Interviewer: The target is a MarR family transcriptional regulator from Methanobrevibacter sp.

Target sequence: MIDLNSGDERIPFTPVALYIDYISIQYTKYLKDNYPEITPRDFTYLSTIHHNPGLTQRELSEILFVSEANVAQIIKRLEKNELVHRGSDENNKSKKILNVTDKAKLIISSLLKEMYEFDSKFFEDYSDEEAEKFKKMIHAYYDWANLFVNFK

Starting nanobody, numbered sequentially: QVQLVESGGGLVQAGGSLRLSCAVSGRGSSRFALGWFRQAPGKEREFVAGISGSGESTYVADSAKGRFTISRDNAKNSVYLQMDSLKPEDTALYYCAATPGLGEPVEIPDYDVFYWGQGTQVTVSS

Predicted complex (target, then binder):
Amino acid sequence: MIDLNSGDERIPFTPVALYIDYISIQYTKYLKDNYPEITPRDFTYLSTIHHNPGLTQRELSEILFVSEANVAQIIKRLEKNELVHRGSDENNKSKKILNVTDKAKLIISSLLKEMYEFDSKFFEDYSDEEAEKFKKMIHAYYDWANLFVNFK
Amino acid sequence: QVQLVESGGGLVQAGGSLRLSCAVSGRGSSRFALGWFRQAPGKEREFVAGISGSGESTYVADSAKGRFTISRDNAKNSVYLQMDSLKPEDTALYYCAATPGLGEPVEIPDYDVFYWGQGTQVTVSS
């Protein structure tokens, strides 16, 4: 059994990606327990569309590294649940663009507030400078992670 | 842990001026976008004005444009609403609102507000 909360001796040898994987498992459980009507994967789609209004399904498949067929299936489900709607691009009416609904915006905003407060509690034991540095380093590692798909 | 305390409300005649203040406290609150909402009796709460965490970007709702100015003082960690040319339609309970540093635009939907103040009453008589 892997216990990433055990002794500090493992910290220098544990890859960052393993920590992220186990954090993601815990976060996924939180989403399932507190938002049972929406799958954790659906949250990824909704968050991506919300922060990139006007995306096409093809662009979404490229961002998330999934097939267009899988994207189409999930978007159809999200439309049925009134979380996403498709529209036509103003300059190209055959181009379908994606937007989240007001229903989805409320859910996303509720989750973001919960996560902000979760983070704020964690950072109570750290200075503002330490918290800022942590956030900057996580963002930098997010950028670095592109090498997982482009590494040569 | 962020707290917002409004002050400066009161009774004023139409055409008059009033300045609302909101004292903001709590960790990280200096980075929050801040705003003012108002709610008249029997009406929904509506956005009035917003200001970015840096203070460099502001937005004022159409009903108040040209009459109200939002500003902030990061040294005092306070946000202000200067209300000029007041009309009886401006009568409402005014709420200070805060949300983590959002980009543009600074028009804040009520569902994005993380923290609310208790409100301060503004009454404009004819």
């Amino acid at each position: 059994m892997i216990d990433l909360n055990s002794g500090d001796e493992r910290i220098p040898f544990t890859p960052v990606a393993l920590y992220i994987d186990y954090i993601s498992i815990q976060y996924t459980k939180y989403l399932k327990d507190n938002y049972p009507e929406i799958t954790p994967r659906d949250f990824t789609y909704l968050s991506t569309i919300h922060h990139n209004p006007g995306l096409t399904q093809r662009e979404l498949s490229e961002i998330l590294f999934v097939s267009e067929a899988n994207v189409a299936q999930i978007i159809k489900r999200l439309e049925k649940n009134e979380l996403v709607h498709r529209g036509s691009d103003e300059n190209n009416k055959s181009k379908k663009i994606l937007n989240v609904t007001d229903k989805a915006k409320l859910i996303i905003s509720s989750l973001l507030k919960e996560m902000y407060e979760f983070d704020s509690k964690f950072f109570e034991d750290y200075s503002d400078e330490e918290a800022e540095k942590f956030k900057k380093m996580i963002h930098a590692y997010y950028d670095w992670a592109n090498l997982f798909v482009n590494f040569k | 842990q962020v707290q917002l305390v409004e002050s400066g409300g009161g009774l004023v005649q139409a055409g008059g001026s009033l300045r609302l203040s909101c004292a903001v406290s709590g960790r990280g609150s200096s980075r929050f976008a801040l705003g003012w909402f108002r709610q008249a009796p029997g009406k929904e709460r509506e956005f009035v004005a917003g200001i970015s965490g840096s203070g460099e970007s502001t937005y004022v709702a159409d009903s108040a444009k040209g009459r109200f100015t939002i500003s902030r003082d990061n040294a005092k960690n306070s946000v202000y609403l200067q209300m000029d040319s007041l009309k009886p339609e401006d009568t409402a309970l005014y709420y200070c609102a805060a949300t983590p540093g959002l980009g543009e635009p600074v028009e804040i939907p009520d569902y994005d507000v993380f923290y609310w103040g208790q409100g301060t009453q503004v009454t404009v008589s004819s």

Designer: All the structures and binding effects here are predictions; nothing has been measured.

Interviewer: Is a mutant with Arg31→Met, Phe32→Thr and Tyr115→Phe likely to gain or lose affinity?

Designer: Likely to lose it. In the parent, CDR1's Arg31 forms a salt bridge with target Glu132, and Phe32 rests against target Tyr116. Methionine has no charge and threonine no ring, so both contacts may suffer. CDR3's Tyr115 only grazes the target. No reliable pose emerges, and the starting design remains the parent.

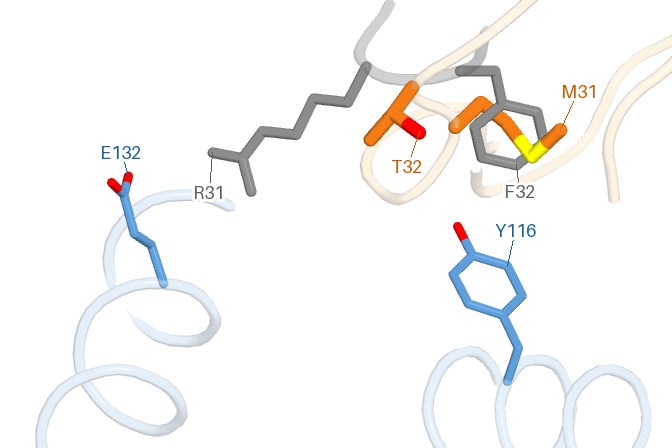
Arg31→Met and Phe32→Thr near target Tyr116 and Glu132, with old side chains gray, new ones orange and target residues blue. Dashes in these pictures mark polar contacts in a single prediction; a bond that most other predictions lack is treated as absent in the text.

Interviewer: Would I regret ordering Arg27→Ile, Tyr111→Gly and Tyr115→Phe?

Designer: Probably; predicted binding gets worse. Arg27 in CDR1 pairs with target Asp128 and hydrogen-bonds to the backbone of target Tyr126, which isoleucine's side chain cannot do. Glycine removes the CDR3 ring lying against target Lys105 and Leu106. The mutant's placement is uncertain, so these explanations are inferences.

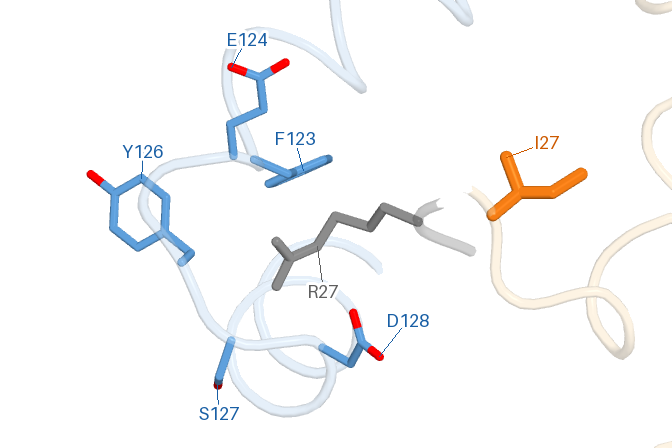
Arg27→Ile near target Phe123, Tyr126 and Asp128.

Interviewer: How do you rate Arg27→His with Tyr111→Gln?

Designer: Harmful, most likely. Both replacements are polar, but histidine is shorter than arginine and mostly uncharged, making it a doubtful partner for target Asp128. Glutamine lacks tyrosine's broad face for covering target Leu106. Again, no dependable pose is found.

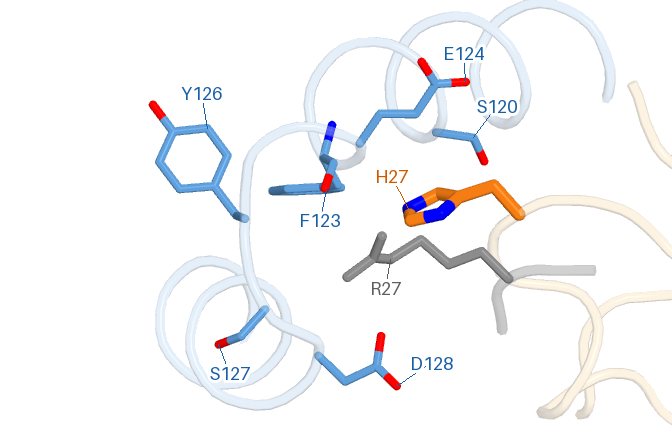
Arg27→His near target Phe123, Tyr126 and Asp128.

Interviewer: Do Pro100→Leu and Tyr115→Trp leave binding better or worse than the parent's?

Designer: Worse, by prediction. Pro100 touches target Tyr116, and its ring may also restrain CDR3. Leucine loosens that restraint, while tryptophan adds bulk beside target Tyr116 and Glu117. Without a trustworthy pose, I can't say which matters.

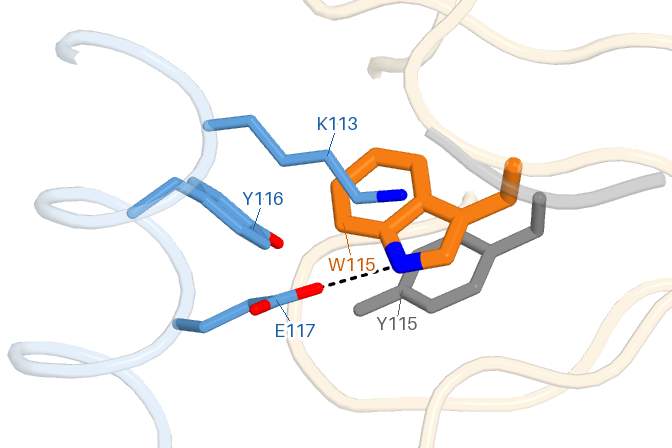
Tyr115→Trp near target Lys113, Tyr116 and Glu117.

Interviewer: True or false: Phe32→Leu with Phe114→Glu would cost some binding.

Designer: True, a loss is expected. CDR3's Phe114 sits against target Leu112, Lys113 and Tyr116, with a backbone hydrogen bond to that lysine. The mutant has no convincing pose, perhaps because glutamate puts a charge on a largely nonpolar patch while leucine removes another ring from target Tyr116.

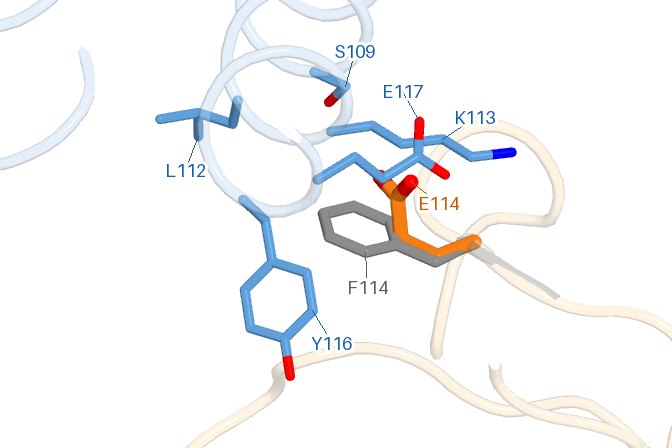
Phe114→Glu near target Leu112, Lys113 and Tyr116.

Interviewer: Is binding impaired by Tyr111→Arg and Asp112→Gly?

Designer: Yes, it is predicted to be. Arginine would bring a positive charge near target Lys105, and glycine gives up the aspartate that hydrogen-bonds to target Ser109. Either could explain why the mutant finds no clear position.

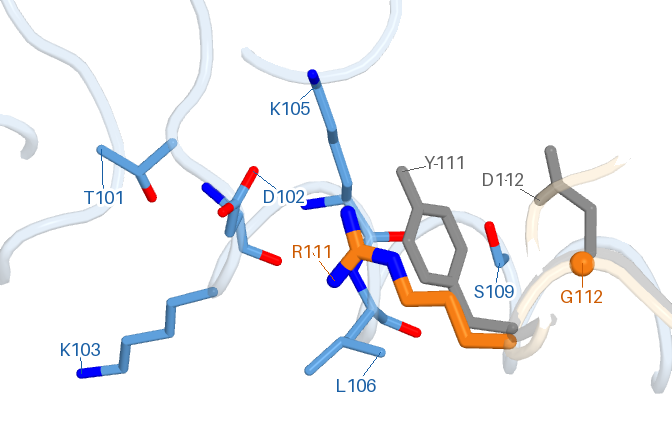
Tyr111→Arg and Asp112→Gly near target Lys105, Leu106 and Ser109.

Interviewer: Should affinity rise or fall with Tyr111→His, Val113→Leu and Phe114→Tyr?

Designer: It probably falls. Histidine offers target Lys105 and Leu106 a smaller ring, and the new tyrosine brings a hydroxyl to the patch around target Leu112. The binder's Val113 has no consistent contact to lose. The chemistry changes modestly, yet the pose becomes unreliable, and the contacts don't reveal why.

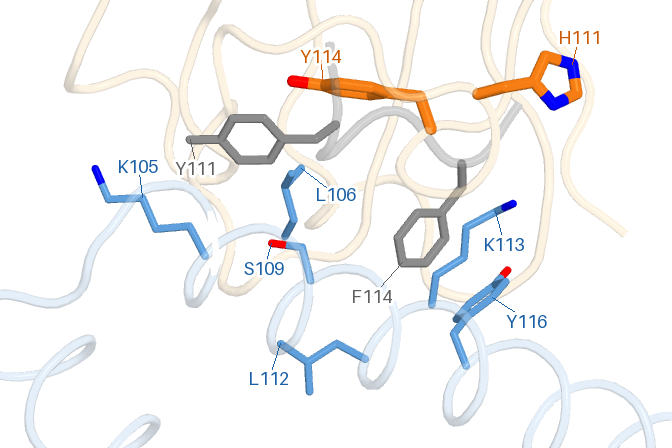
Phe114→Tyr and Tyr111→His near target Lys105, Leu106, Leu112 and Tyr116.

Interviewer: Would Arg27→Glu, Arg31→Lys and Tyr111→Ile be an order to regret?

Designer: Probably; modelled binding weakens, with no firm pose. Glutamate would face a like charge in target Asp128. Lysine keeps the charge that suits target Glu132, and isoleucine stays hydrophobic, though without tyrosine's flat shape. The parent is still the starting design.

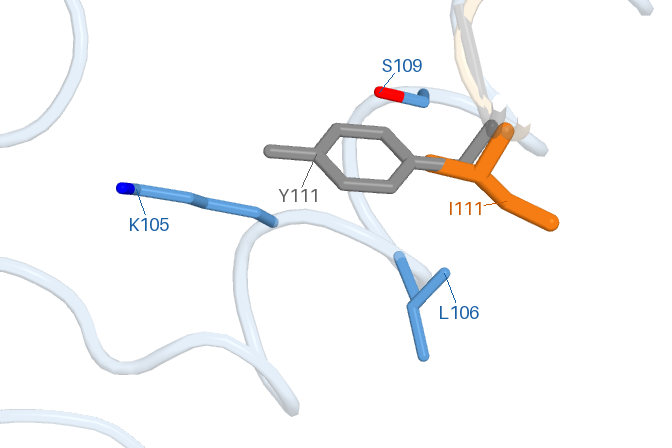
Tyr111→Ile near target Lys105, Leu106 and Ser109.

Interviewer: What's your rating of Ala33→Ile with Phe114→Trp?

Designer: Most likely beneficial, by a large margin. Trp114 keeps phenylalanine's contacts with target Leu112, Lys113 and Tyr116 and adds a hydrogen bond to target Ser109. A larger ring with an NH donor plausibly suits this nonpolar patch with a polar edge. Meanwhile, the binder's Asp112 loses its bond to that serine, and Pro100 leaves target Tyr116. CDR1 position 33 makes no lasting contact either way, but isoleucine could help indirectly, so the credit is shared. This mutant becomes the parent.

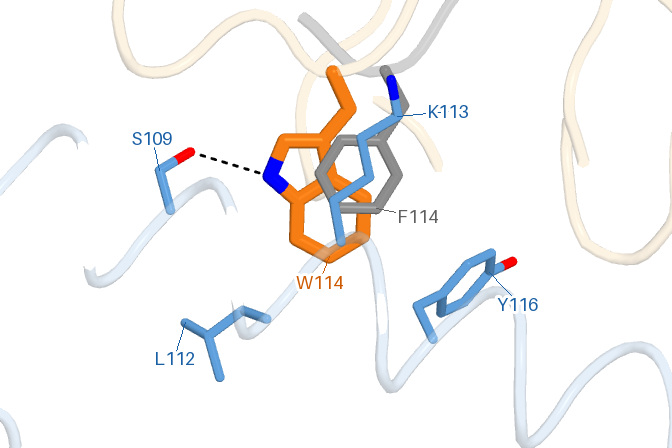
Phe114→Trp near target Ser109, Leu112, Lys113 and Tyr116.

Interviewer: Against that parent, are Tyr111→Asp, Trp114→Glu and Tyr115→Ile better or worse?

Designer: Far worse in the prediction, with no credible pose. Two acids replace the rings covering target Leu106 and Leu112. In this parent, Tyr115 also lies against target Lys113 and hydrogen-bonds to target Glu117, a bond isoleucine cannot supply.

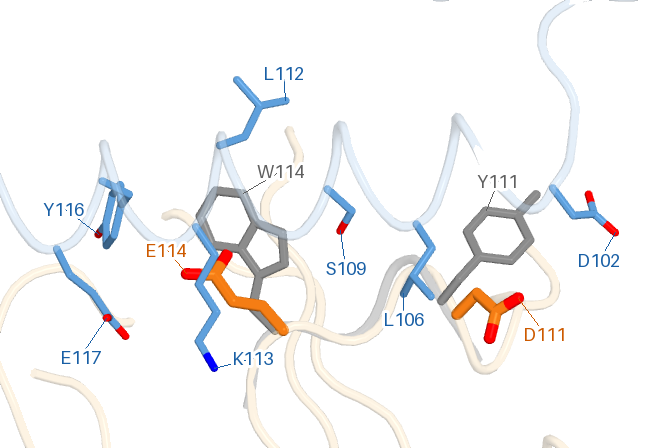
Tyr111→Asp and Trp114→Glu near target Leu106, Ser109, Leu112 and Tyr116.

Interviewer: True or false: Arg27→Lys, Tyr111→Phe and Tyr115→Phe would sacrifice binding.

Designer: True, and the computed loss is large. The parent's Arg27 lies against target Phe123, bonds to the backbones of target Phe123 and Tyr126, and pairs with Asp128. Lysine keeps the charge but lacks the flat guanidinium group that can serve several partners. Both tyrosines lose their hydroxyls, including Tyr115's link to target Glu117. The pose becomes uncertain, suggesting that charge and rings alone aren't enough.

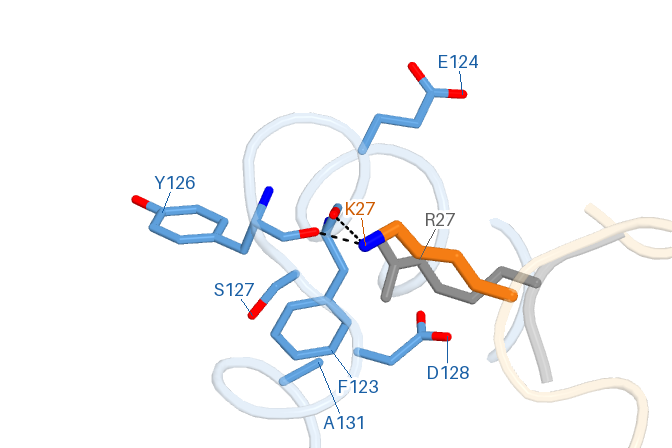
Arg27→Lys near target Phe123, Tyr126 and Asp128.

Interviewer: Do Arg31→Tyr, Leu102→Phe and Asp112→Tyr impair binding?

Designer: Not at all; predicted binding is enhanced. In CDR3, Phe102 reaches target Leu112, where leucine had no steady contact. Tyr112 leans on target Lys105, whereas aspartate only brushed Ser109. That added packing may outweigh two losses: Arg31's salt bridge to target Glu132 and Tyr111's backbone bond to target Ser109. All three replacements enter the new parent.

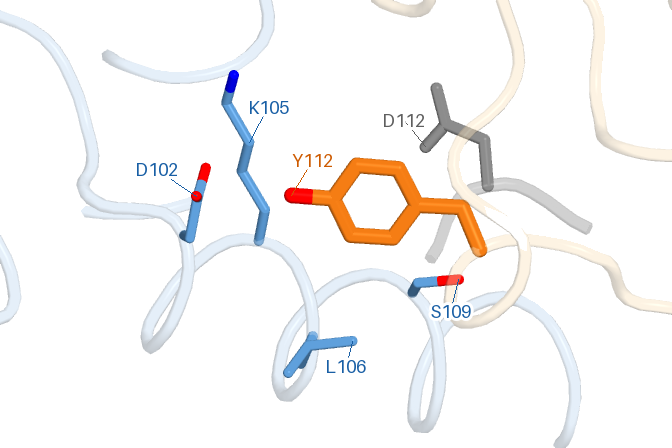
Asp112→Tyr near target Lys105, Leu106 and Ser109.

Interviewer: Is affinity likely to go up or down with Thr99→Ser and Glu104→Gly?

Designer: Likely up. Neither new CDR3 residue holds a contact, and the old glutamate barely reached target His50. Smaller side chains may let the loop settle differently. Tyr111 gains a hydrogen bond to target His50 while leaving Leu106, and Tyr112 shifts from target Lys105 toward His50 and His51. Tyr31 also gains a hydrogen bond to target Glu132. Both replacements carry forward.

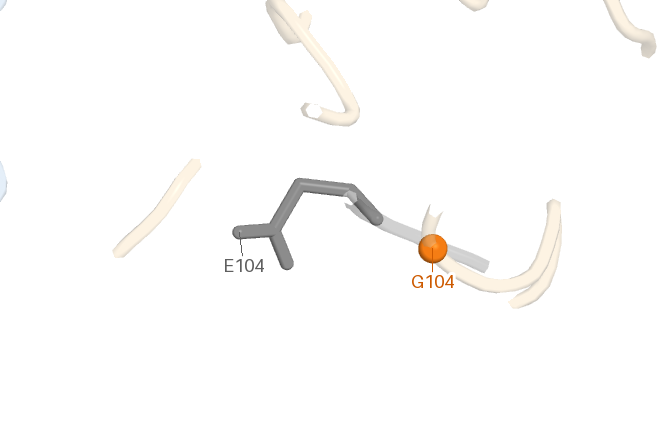
Glu104→Gly, with the earlier binder laid onto the new pose and no target residue close enough to draw.

Interviewer: Would I be sorry to order Leu34→Val, Phe102→Leu and Tyr112→Glu?

Designer: Probably; expected binding drops. The parent's Phe102 packs against target His51 and Leu112, contacts that leucine loses. Tyr112 covers target His50, His51 and Ser109 and hydrogen-bonds to His51, while glutamate merely skims the serine. Tyr111 also lets go of target His50 and regains Leu106. CDR1 position 34 stays out of contact. The histidines appear to favor aromatic neighbors, so the parent stands.

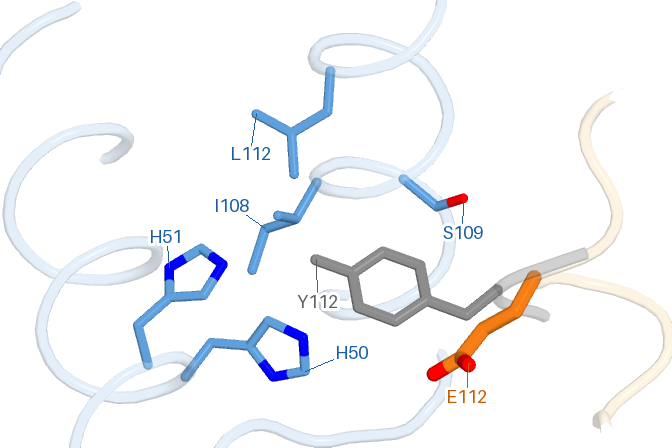
Tyr112→Glu near target His50, His51 and Ser109.

Interviewer: How would you rate Arg27→Lys, Tyr111→Leu and Tyr115→Arg?

Designer: Very harmful, most likely, and no pose is dependable. Lysine again may fail to reproduce arginine's network around target Asp128. Leucine cannot hydrogen-bond to target His50. Arginine at 115 could pair with target Glu117, but would also sit near positively charged Lys113.

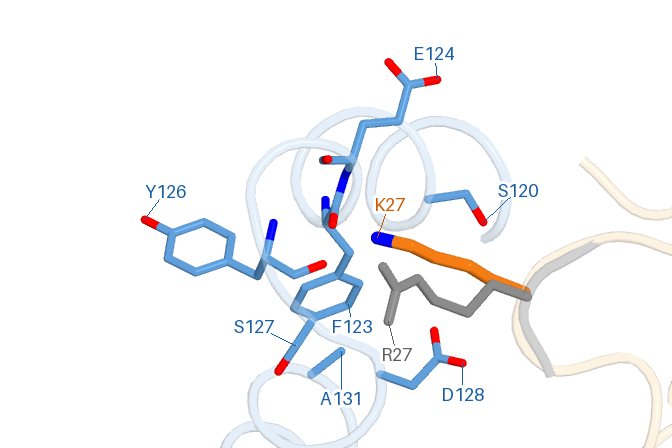
Arg27→Lys near target Phe123, Tyr126, Asp128 and Ala131.

Interviewer: Is binding better or worse than the parent's with Gly28→Pro, Phe102→Asp and Tyr111→Glu?

Designer: Much worse, as modelled. Acids replace the rings against target His50, His51 and Leu112. Gly28 hardly touches target Tyr116, but proline could constrain CDR1 right beside Arg27. With no reliable pose, the causes can't be separated.

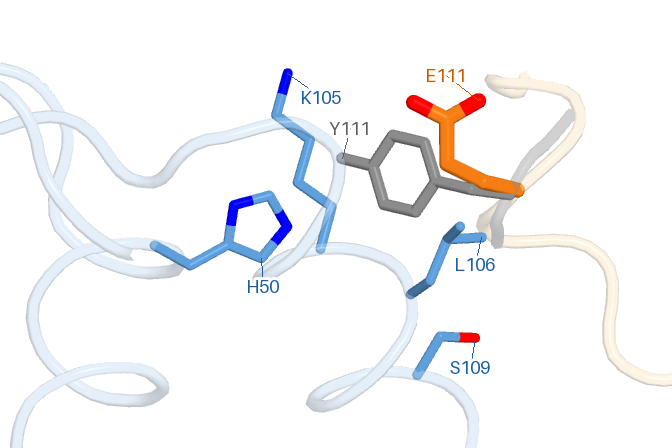
Tyr111→Glu near target His50, Lys105 and Ser109.

Interviewer: Which design comes out best overall?

Designer: The one carrying Arg31→Tyr, Ala33→Ile, Thr99→Ser, Leu102→Phe, Glu104→Gly, Asp112→Tyr and Phe114→Trp. It has a confidently modelled interface and is predicted to bind far better than the starting design.

Its sequence is: QVQLVESGGGLVQAGGSLRLSCAVSGRGSSYFILGWFRQAPGKEREFVAGISGSGESTYVADSAKGRFTISRDNAKNSVYLQMDSLKPEDTALYYCAASPGFGGPVEIPDYYVWYWGQGTQVTVSS

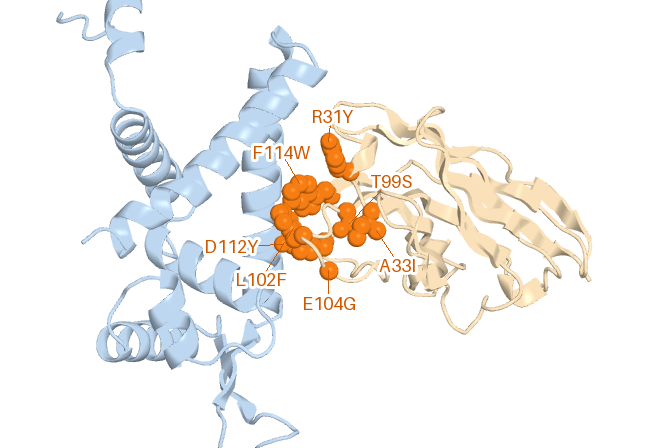
The final complex, with the target pale blue, the binder pale orange and side chains that differ from the start as orange spheres.

Interviewer: What does this target want from a binder?

Designer: The predictions favor an aromatic CDR3 against its helices. Trp114 covers target Leu112, Lys113 and Tyr116 and bonds to Ser109. Phe102, Tyr111 and Tyr112 gather around target His50 and His51, and Tyr115 offers a hydroxyl to target Glu117. Small residues at binder positions 99 and 104 may help these rings settle.

In CDR1, the predictions favor Arg27 for target Asp128 and the nearby backbone, Phe32 against target Tyr116, and a hydrogen-bond donor such as Tyr31 for target Glu132.

They argue against acids in place of the CDR3 rings, and against replacing Arg27, Tyr111 or Tyr115, even conservatively. Those replacements always come alongside others, however, so the cost of each alone remains uncertain.